The target was an HTH hxlR-type domain-containing protein from Bacteroidota: MRHTYHDIECCAAKVALDQISGKWKPIIIFHLSAGPRRFSELWREIPRVSKKVMLEQLRQLEAATLVERTVHNGFPPEVTYHLSGKGQQLAPILQQLEQWALTHIEGVVQIS

The starting binder was an antibody Fv: VH: QVQLVQSGAEVKKPGASVKVSCKASGYSFAYSRMSWVRQAPGQGLEWMGVIYGSGTANYAQKLQGRVTMTTDTSTSTAYMELRSLRSDDTAVYYCARQLFLGMDVWGQGTTVTVSS VL: DIQMTQSPSSLSASVGDRVTITCRASEDILYNLSWYQQKPGKAPKLLIYAADNLQTGVPSRFSGSGSGTDFTLTISSLQPEDFATYYCQQGWSGITFGQGTKLEIK

In silico complex, binder last:
């Protein structure tokens, strides 16, 4: 009976997941949930991401209004990234999703 | 079901090192993070740092240079090593599973006593 | 460092009482505050995360509120097992804990 509703845009959960999907966005959100970061600090915390890829991920998170930049006056100007109010409200939801995944998804990592 | 079981109590002299283990069971260790928190006698809680599944760690600034956190995914075990021990390092050391915002599962604690 | 100041440092209460414990941050930490319960000789137990989210398995008599710098943990009707020390924890810039509030039986 459910398949009569095939409209891709009928599911708000899908819309939310589209904004945070991918290898790096949840990881970036996690680190920013622990406070503001300069780009170099954030990059050091995520050692496998390239600078180019991380800049692109941050721009996408800004466009989704989940992350904001603050430019601090001075020379050279200092830029920090932080979660927006919207992004912060997402963090406890991601914690519950993480708890579900830790319980239900077996971590098979072959490190021989 | 979900458990963190820590290694036993240690007595050390100033200048020595200690390495505490924390064995996880009942969940997907490889996708998780582990914080370490200590508590000196009669005092509050002090966060020491966190190790991620990637092997990257972030340490409390006060402890930077003296602490190393590692994991062994094949045994689902996290380790915390504190070097150059001082008497004010006497505390109970806890491992705790770090979620986005809070630490939801804690080990039983490991008492480390540093005395001459 | 963000300092977390709890009030009161200790209090006495009876089974059935409503209890309120407060926590103040030295700067805006938005929602990033957790509450823990610790009994003597035991590890802390997570009660509340993100100011007002109840951890799974925690009784509904526990609730949290607040944002910014001022936060409150409320126990609506004390039970014998609730006598413990309570800690708040900020996670906005590093991780720091309040000094604790000891809740004793009257």
């Amino acid at each position: 009976m459910r398949h009569t509703y095939h409209d891709i845009e009928c599911c708000a959960a899908k819309v939310a997941l589209d904004q945070i999907s991918g290898k790096w966005k949840p990881i970036i959100i996690f680190h920013l949930s622990a406070g503001p970061r300069r780009f170099s600090e954030l990059w050091r915390e995520i050692p496998r991401v390239s600078k180019k890829v991380m800049l692109e991920q941050l721009r996408q998170l800004e466009a989704a209004t989940l992350v904001e930049r603050t430019v601090h006056n001075g020379f050279p100007p200092e830029v920090t990234y932080h979660l927006s109010g919207k992004g912060q409200q997402l963090a406890p939801i991601l914690q519950q999703l993480e708890q579900w995944a830790l319980t239900h998804i077996e971590g098979v990592v072959q490190i021989s | 079901q979900v458990q963190l079981v820590q290694s036993g109590a240690e007595v050390k002299k100033p200048g020595a090192s200690v390495k505490v283990s924390c064995k996880a069971s009942g969940y997907s260790f490889a996708y998780s993070r582990m914080s370490w928190v200590r508590q000196a006698p009669g005092q509050g809680l002090e966060w020491m740092g966190v190790i991620y599944g990637s092997g990257t760690a972030n340490y409390a600034q006060k402890l930077q240079g003296r602490v190393t956190m590692t994991t062994d995914t094949s045994t689902s075990t996290a380790y915390m090593e504190l070097r150059s021990l001082r008497s004010d390092d006497t505390a109970v050391y806890y491992c705790a599973r770090q979620l986005f915002l809070g630490m939801d599962v804690w080990g039983q604690g490991t008492t480390v006593t540093v005395s001459s | 460092d963000i300092q977390m100041t709890q009030s009161p440092s200790s209090l006495s209460a009876s089974v059935g009482d409503r209890v309120t414990i407060t926590c103040r941050a030295s700067e805006d930490i938005l929602y990033n505050l957790s509450w823990y319960q610790q009994k003597p000789g035991k590890a802390p137990k997570l009660l509340i995360y993100a100011a007002d989210n109840l951890q799974t398995g925690v009784p509904s008599r526990f609730s949290g509120s607040g944002s910014g710098t001022d936060f409150t943990l409320t126990i609506s009707s004390l039970q014998p097992e609730d006598f413990a020390t309570y800690y708040c924890q900020q996670g906005w810039s590093g991780i720091t804990f309040g000094q604790g509030t000891k809740l004793e039986i009257k």

Residues are numbered sequentially along each chain; binder residues are marked heavy or light, and unmarked ones belong to the target. The site was mostly helical. Heavy CDR3 lay against I29, F30 and the stretch from A91 to Q99, while heavy CDR2 reached E45 and P47, and the light chain met S33 and P92. All structures and binding outcomes were computed rather than measured.

## Mutant 1

Heavy Y52→D brought a predicted loss in complex formation relative to the start. The tyrosine had rested against F30 and H31, which a short, charged aspartate would probably cover poorly. The mutant could not be placed reliably.

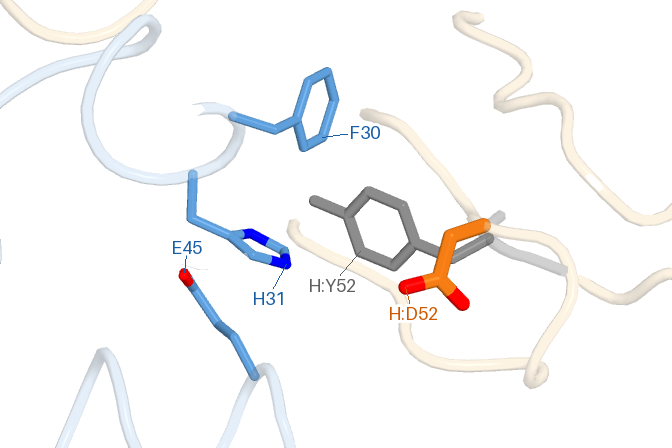
Heavy Y52→D beside F30, H31 and E45, with the old side chain gray, the new one orange and target residues blue. Dashes in these pictures mark polar contacts in a single prediction; the description keeps to bonds found in a majority of the models.

## Mutant 2

Owing to heavy T56→V, the modelled complex strengthened, and the edit was kept. Both side chains touched P47, but trading a hydroxyl for a methyl probably suited the nonpolar proline ring.

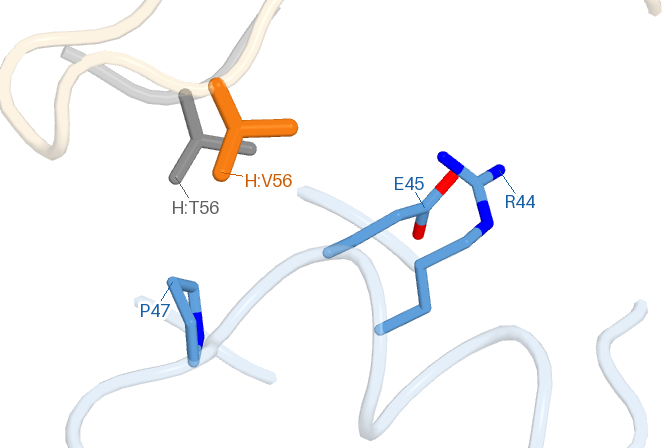
Heavy T56→V near R44, E45 and P47.

## Mutant 3

With heavy S28→N + heavy L99→Q, predicted recognition was far poorer than in the best design so far. The serine had hydrogen-bonded to the backbone of L102 and I105, and the leucine had lain along Q95, E98 and Q99. No dependable structure emerged, and either edit could have been responsible.

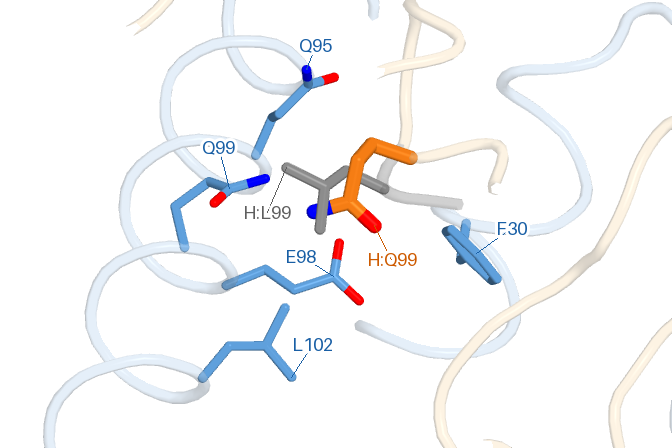
Heavy L99→Q near Q95, E98 and Q99.

## Mutant 4

With light N32→L + light W92→F introduced, predicted affinity fell sharply, leaving the pose uncertain. Leucine could not supply asparagine's hydrogen bond to the S33 backbone, and phenylalanine may have covered G35 and P36 less fully than tryptophan had.

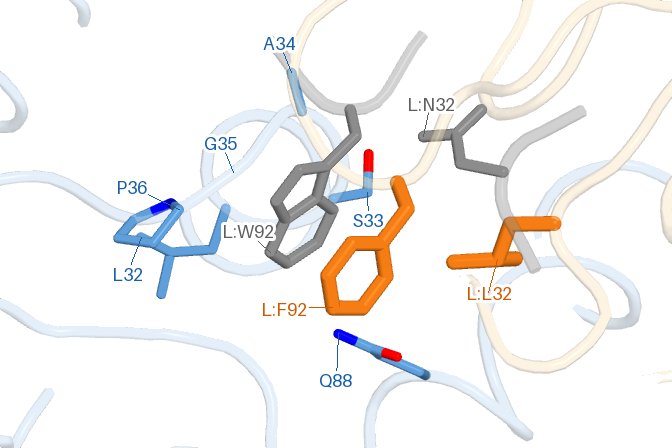
Light N32→L + light W92→F near S33, G35 and P36.

## Mutant 5

The binder bearing heavy R97→P + light A50→V was predicted to underperform the best design so far. Proline lost arginine's contact with L102, while valine touched P92 as alanine had. The binder shifted, and heavy R33 exchanged its E98 salt bridge for hydrogen bonds to F30 and S33. Neither edit could be blamed alone.

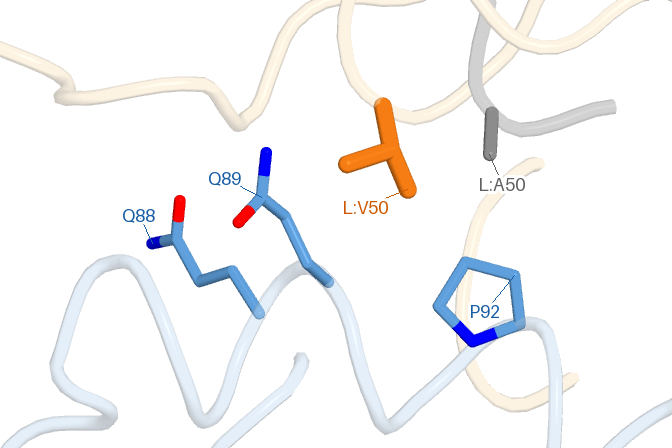
Light A50→V near Q88, Q89 and P92.

## Mutant 6

For light Y49→R, the computed change in binding was a large decrease, with no reliable pose. This framework tyrosine had covered P92 and Q95 and hydrogen-bonded to Q96. A flexible, charged arginine was probably a poor substitute for its flat ring.

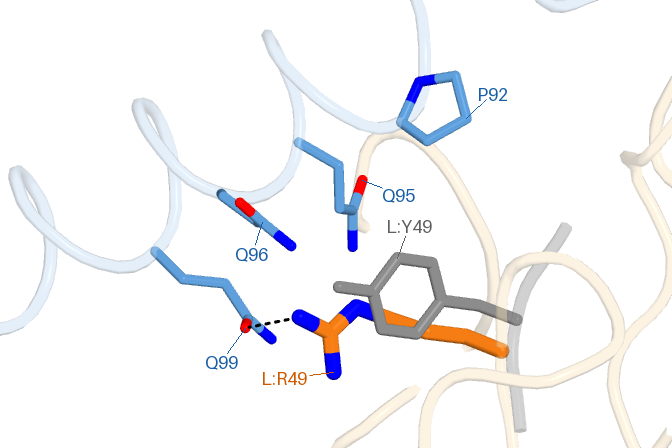
Light Y49→R near P92, Q95 and Q96.

## Mutant 7

Heavy S32→Q caused a large predicted loss in complex formation. The serine had only grazed L102, so lost contacts did not explain the result. Crowding was possible, but no trustworthy structure showed it.

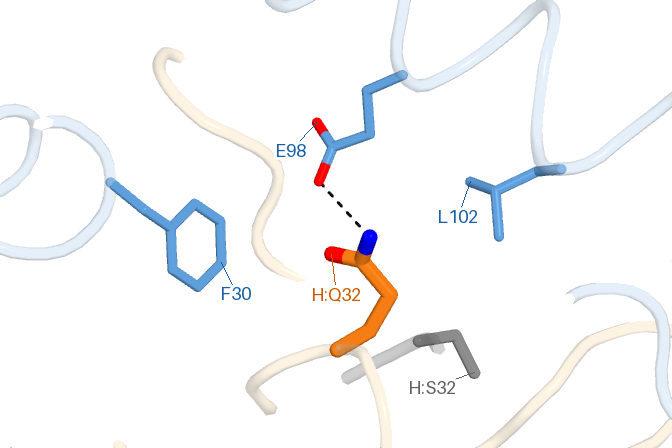
Heavy S32→Q near F30, E98 and L102.

## Mutant 8

Owing to heavy S32→Y + heavy Y52→H + light T56→N, the modelled complex weakened greatly and its arrangement became uncertain. Heavy position 32 again grew larger, and the ring against F30 and H31 shrank; either may have hurt. Light T56 had made no lasting target contact.

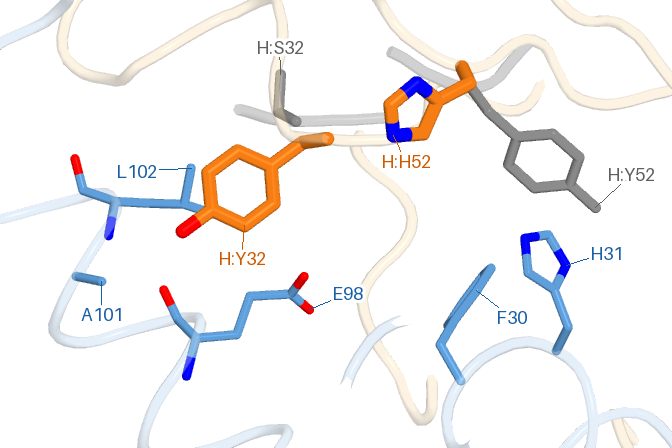
Heavy S32→Y + heavy Y52→H, laid onto the earlier pose, near F30, H31 and L102.

## Mutant 9

With heavy L99→G + light G91→S, predicted recognition was much poorer, and placement was unreliable. One edit removed the side chain lying along Q95, E98 and Q99; the other added one where glycine had skimmed S33 and A34. A gap, crowding or both may have resulted.

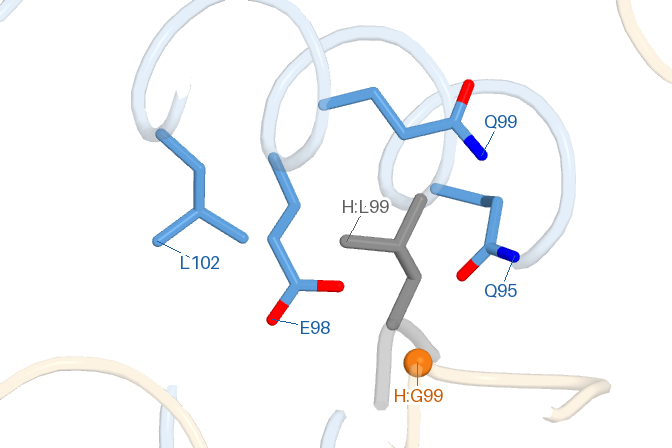
Heavy L99→G near Q95, E98 and Q99.

## Mutant 10

With heavy L101→F introduced, predicted affinity rose, and the edit was carried forward. Phenylalanine retained contact with A91 and P92 and the hydrogen bond from its backbone to Q95, and added packing against S33 and Q95. This broader coverage apparently outweighed the hydrogen bonds lost by heavy F100 and heavy G102.

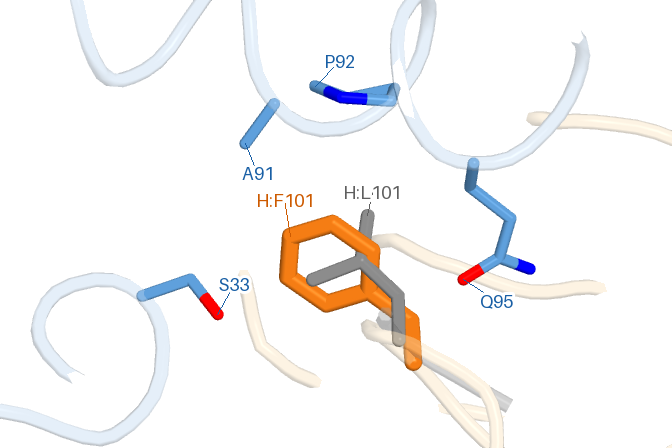
Heavy L101→F near S33, A91, P92 and Q95.

## Mutant 11

The binder bearing heavy V56→D + heavy F101→W was predicted to fall far short of the best design so far, and had no dependable pose. Aspartate put a charge where valine had met P47, and tryptophan may have been too bulky for the space by A91 and P92.

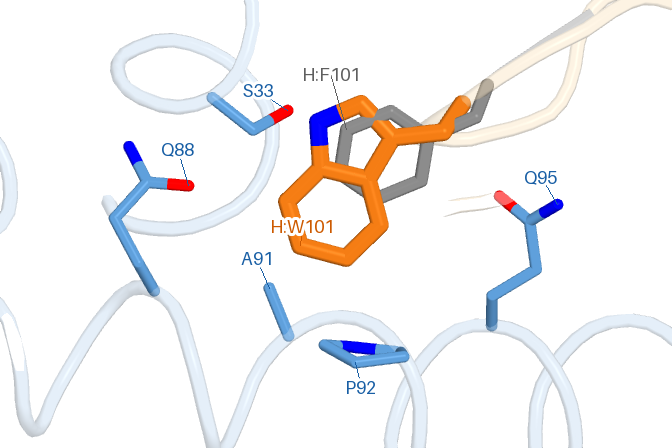
Heavy F101→W near S33, A91, P92 and Q95.

## Mutant 12

For heavy F100→M, computed binding decreased steeply. Methionine still met F30 and Q95 and picked up S33 and A91, but lost I29, L94 and E98. The rigid ring probably filled this largely hydrophobic space between helices better than a flexible chain.

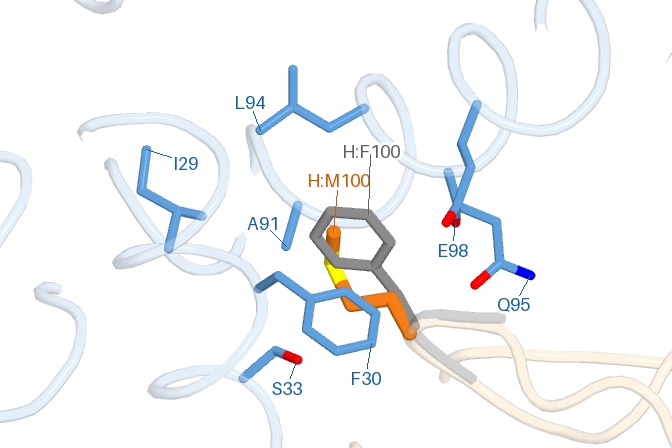
Heavy F100→M near I29, F30, L94 and Q95.

## Mutant 13

Heavy A30→T + heavy V56→S + heavy D104→G gave a predicted gain in complex formation, and all three were kept. The threonine brushed P47 and R48, the serine met E45 instead of P47, and the glycine gave up a hydrogen bond to Q99.

The binder also moved: heavy CDR1 lost contacts with L102 and I105, while heavy Y31 gained packing against K23 and I27 and a hydrogen bond to K23. This repositioning may explain the gain, which could not be assigned to one edit.

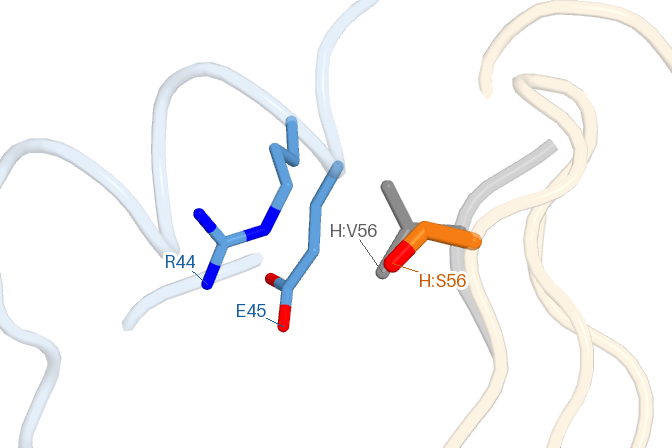
Heavy V56→S near R44 and E45, with the old binder laid onto the new pose.

## Mutant 14

Owing to heavy T30→I + heavy Y52→R + heavy F100→D, the modelled complex weakened severely and lacked a reliable pose. Aspartate replaced the ring among I29, F30 and L94, where burying charge was probably costly. Arginine may have repelled R37, the tyrosine's hydrogen-bond partner. The threonine had made only glancing contacts.

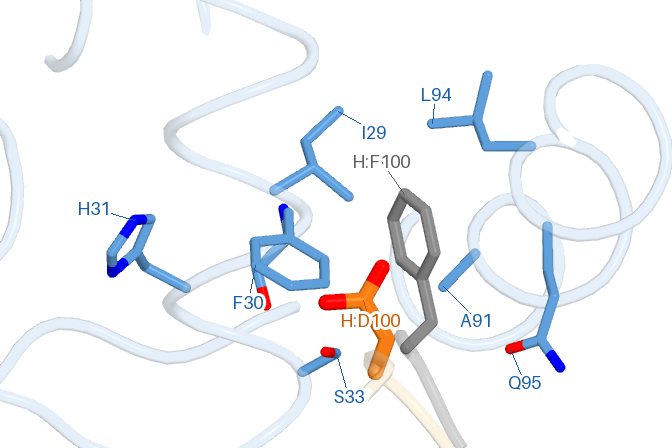
Heavy F100→D, laid onto the earlier pose, near I29, F30 and L94.

## Mutant 15

With heavy N58→R, predicted recognition about equalled that of the best design so far, and the edit was not kept. Asparagine had scarcely reached E45, whereas arginine formed salt bridges with E41 and E45. Repulsion from nearby R37 may have cancelled the benefit.

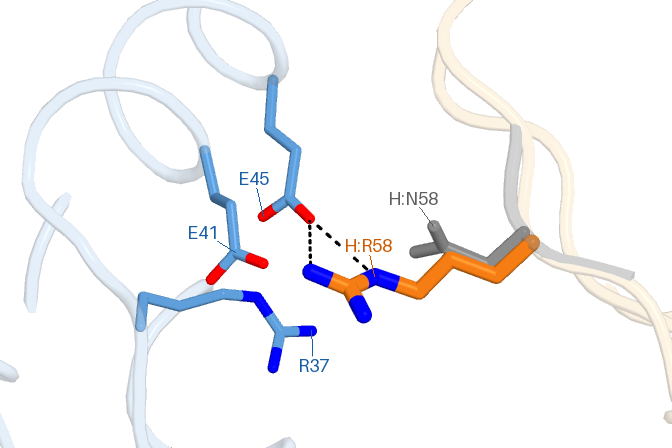
Heavy N58→R near R37, E41 and E45.

## Mutant 16

With heavy R97→Y + light Y49→K introduced, predicted affinity dropped sharply, and the binder's position was unclear. The pair removed a salt bridge to E98 and a ring against Q95. The result echoed mutant 6, although here the two edits' effects were inseparable.

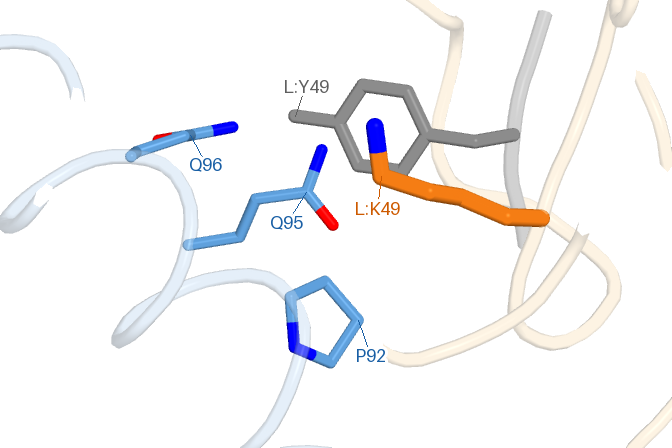
Light Y49→K near P92, Q95 and Q96.

## Mutant 17

The binder bearing heavy S56→V + light N53→Y was predicted to outperform the best design so far, and replaced it. Valine touched R44 as well as E45, and tyrosine traded asparagine's hydrogen bond to Q96 for packing against P92 and Q96. Added surface contact at either position may have helped.

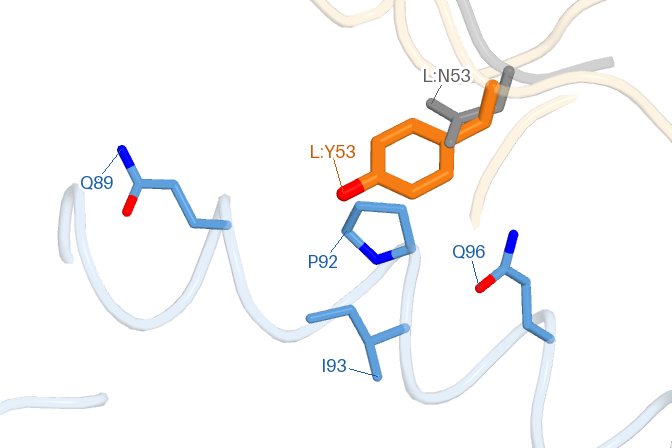
Light N53→Y near P92 and Q96.

## Mutant 18

For heavy Y52→S, computed binding decreased. Serine only brushed H31 and E45 and lost the hydrogen bond to R37, while heavy R33 and light N32 lost their bonds to S33. The tyrosine may therefore have steadied the wider interface too.

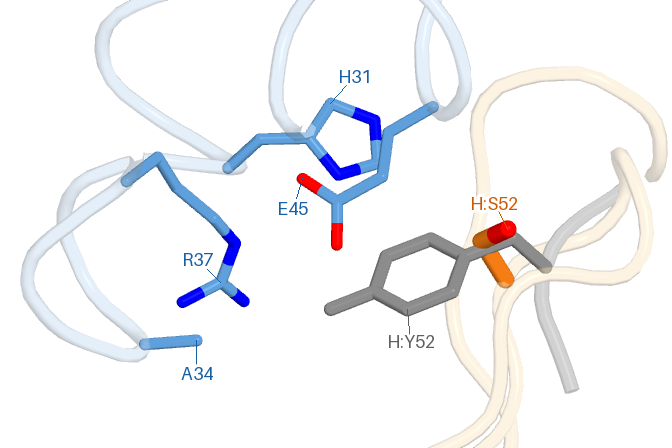
Heavy Y52→S near H31, R37 and E45.

## The resulting design

Mutant 17 was the best overall, with far better predicted binding than the start: VH: QVQLVQSGAEVKKPGASVKVSCKASGYSFTYSRMSWVRQAPGQGLEWMGVIYGSGVANYAQKLQGRVTMTTDTSTSTAYMELRSLRSDDTAVYYCARQLFFGMGVWGQGTTVTVSS VL: DIQMTQSPSSLSASVGDRVTITCRASEDILYNLSWYQQKPGKAPKLLIYAADYLQTGVPSRFSGSGSGTDFTLTISSLQPEDFATYYCQQGWSGITFGQGTKLEIK

It carried heavy A30→T + heavy T56→V + heavy L101→F + heavy D104→G + light N53→Y, and its interface was modelled with confidence.

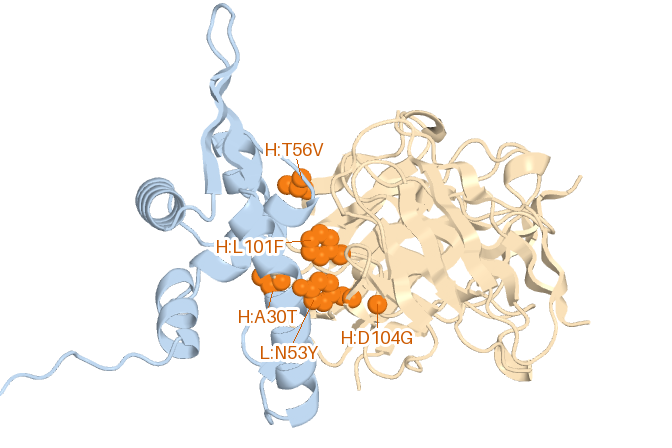
The final complex, with the target pale blue, the binder pale orange and side chains differing from the start as orange spheres.

The predictions favored an aromatic core: heavy F100 among I29, F30 and L94, heavy F101 against A91 and P92, and light Y49 over P92 and Q95. Light Y53 extended this patch, though it was never tested alone. Heavy Y52 offered a ring for H31 and a hydrogen bond for R37. At heavy position 56, valine was favored over threonine, although serine also appeared in an improved mutant. Polar contacts surrounded the core, joining heavy Y31 to K23, heavy R33 and light N32 to S33, and heavy R97 to E98.

The predictions disfavored replacing heavy Y52, heavy F100 or light Y49 with small, flexible or charged side chains, and enlarging heavy S32. Changing heavy L99 and placing tryptophan at heavy position 101 also looked risky, but only on the evidence of combined edits. New salt bridges beside a like charge brought no predicted advantage.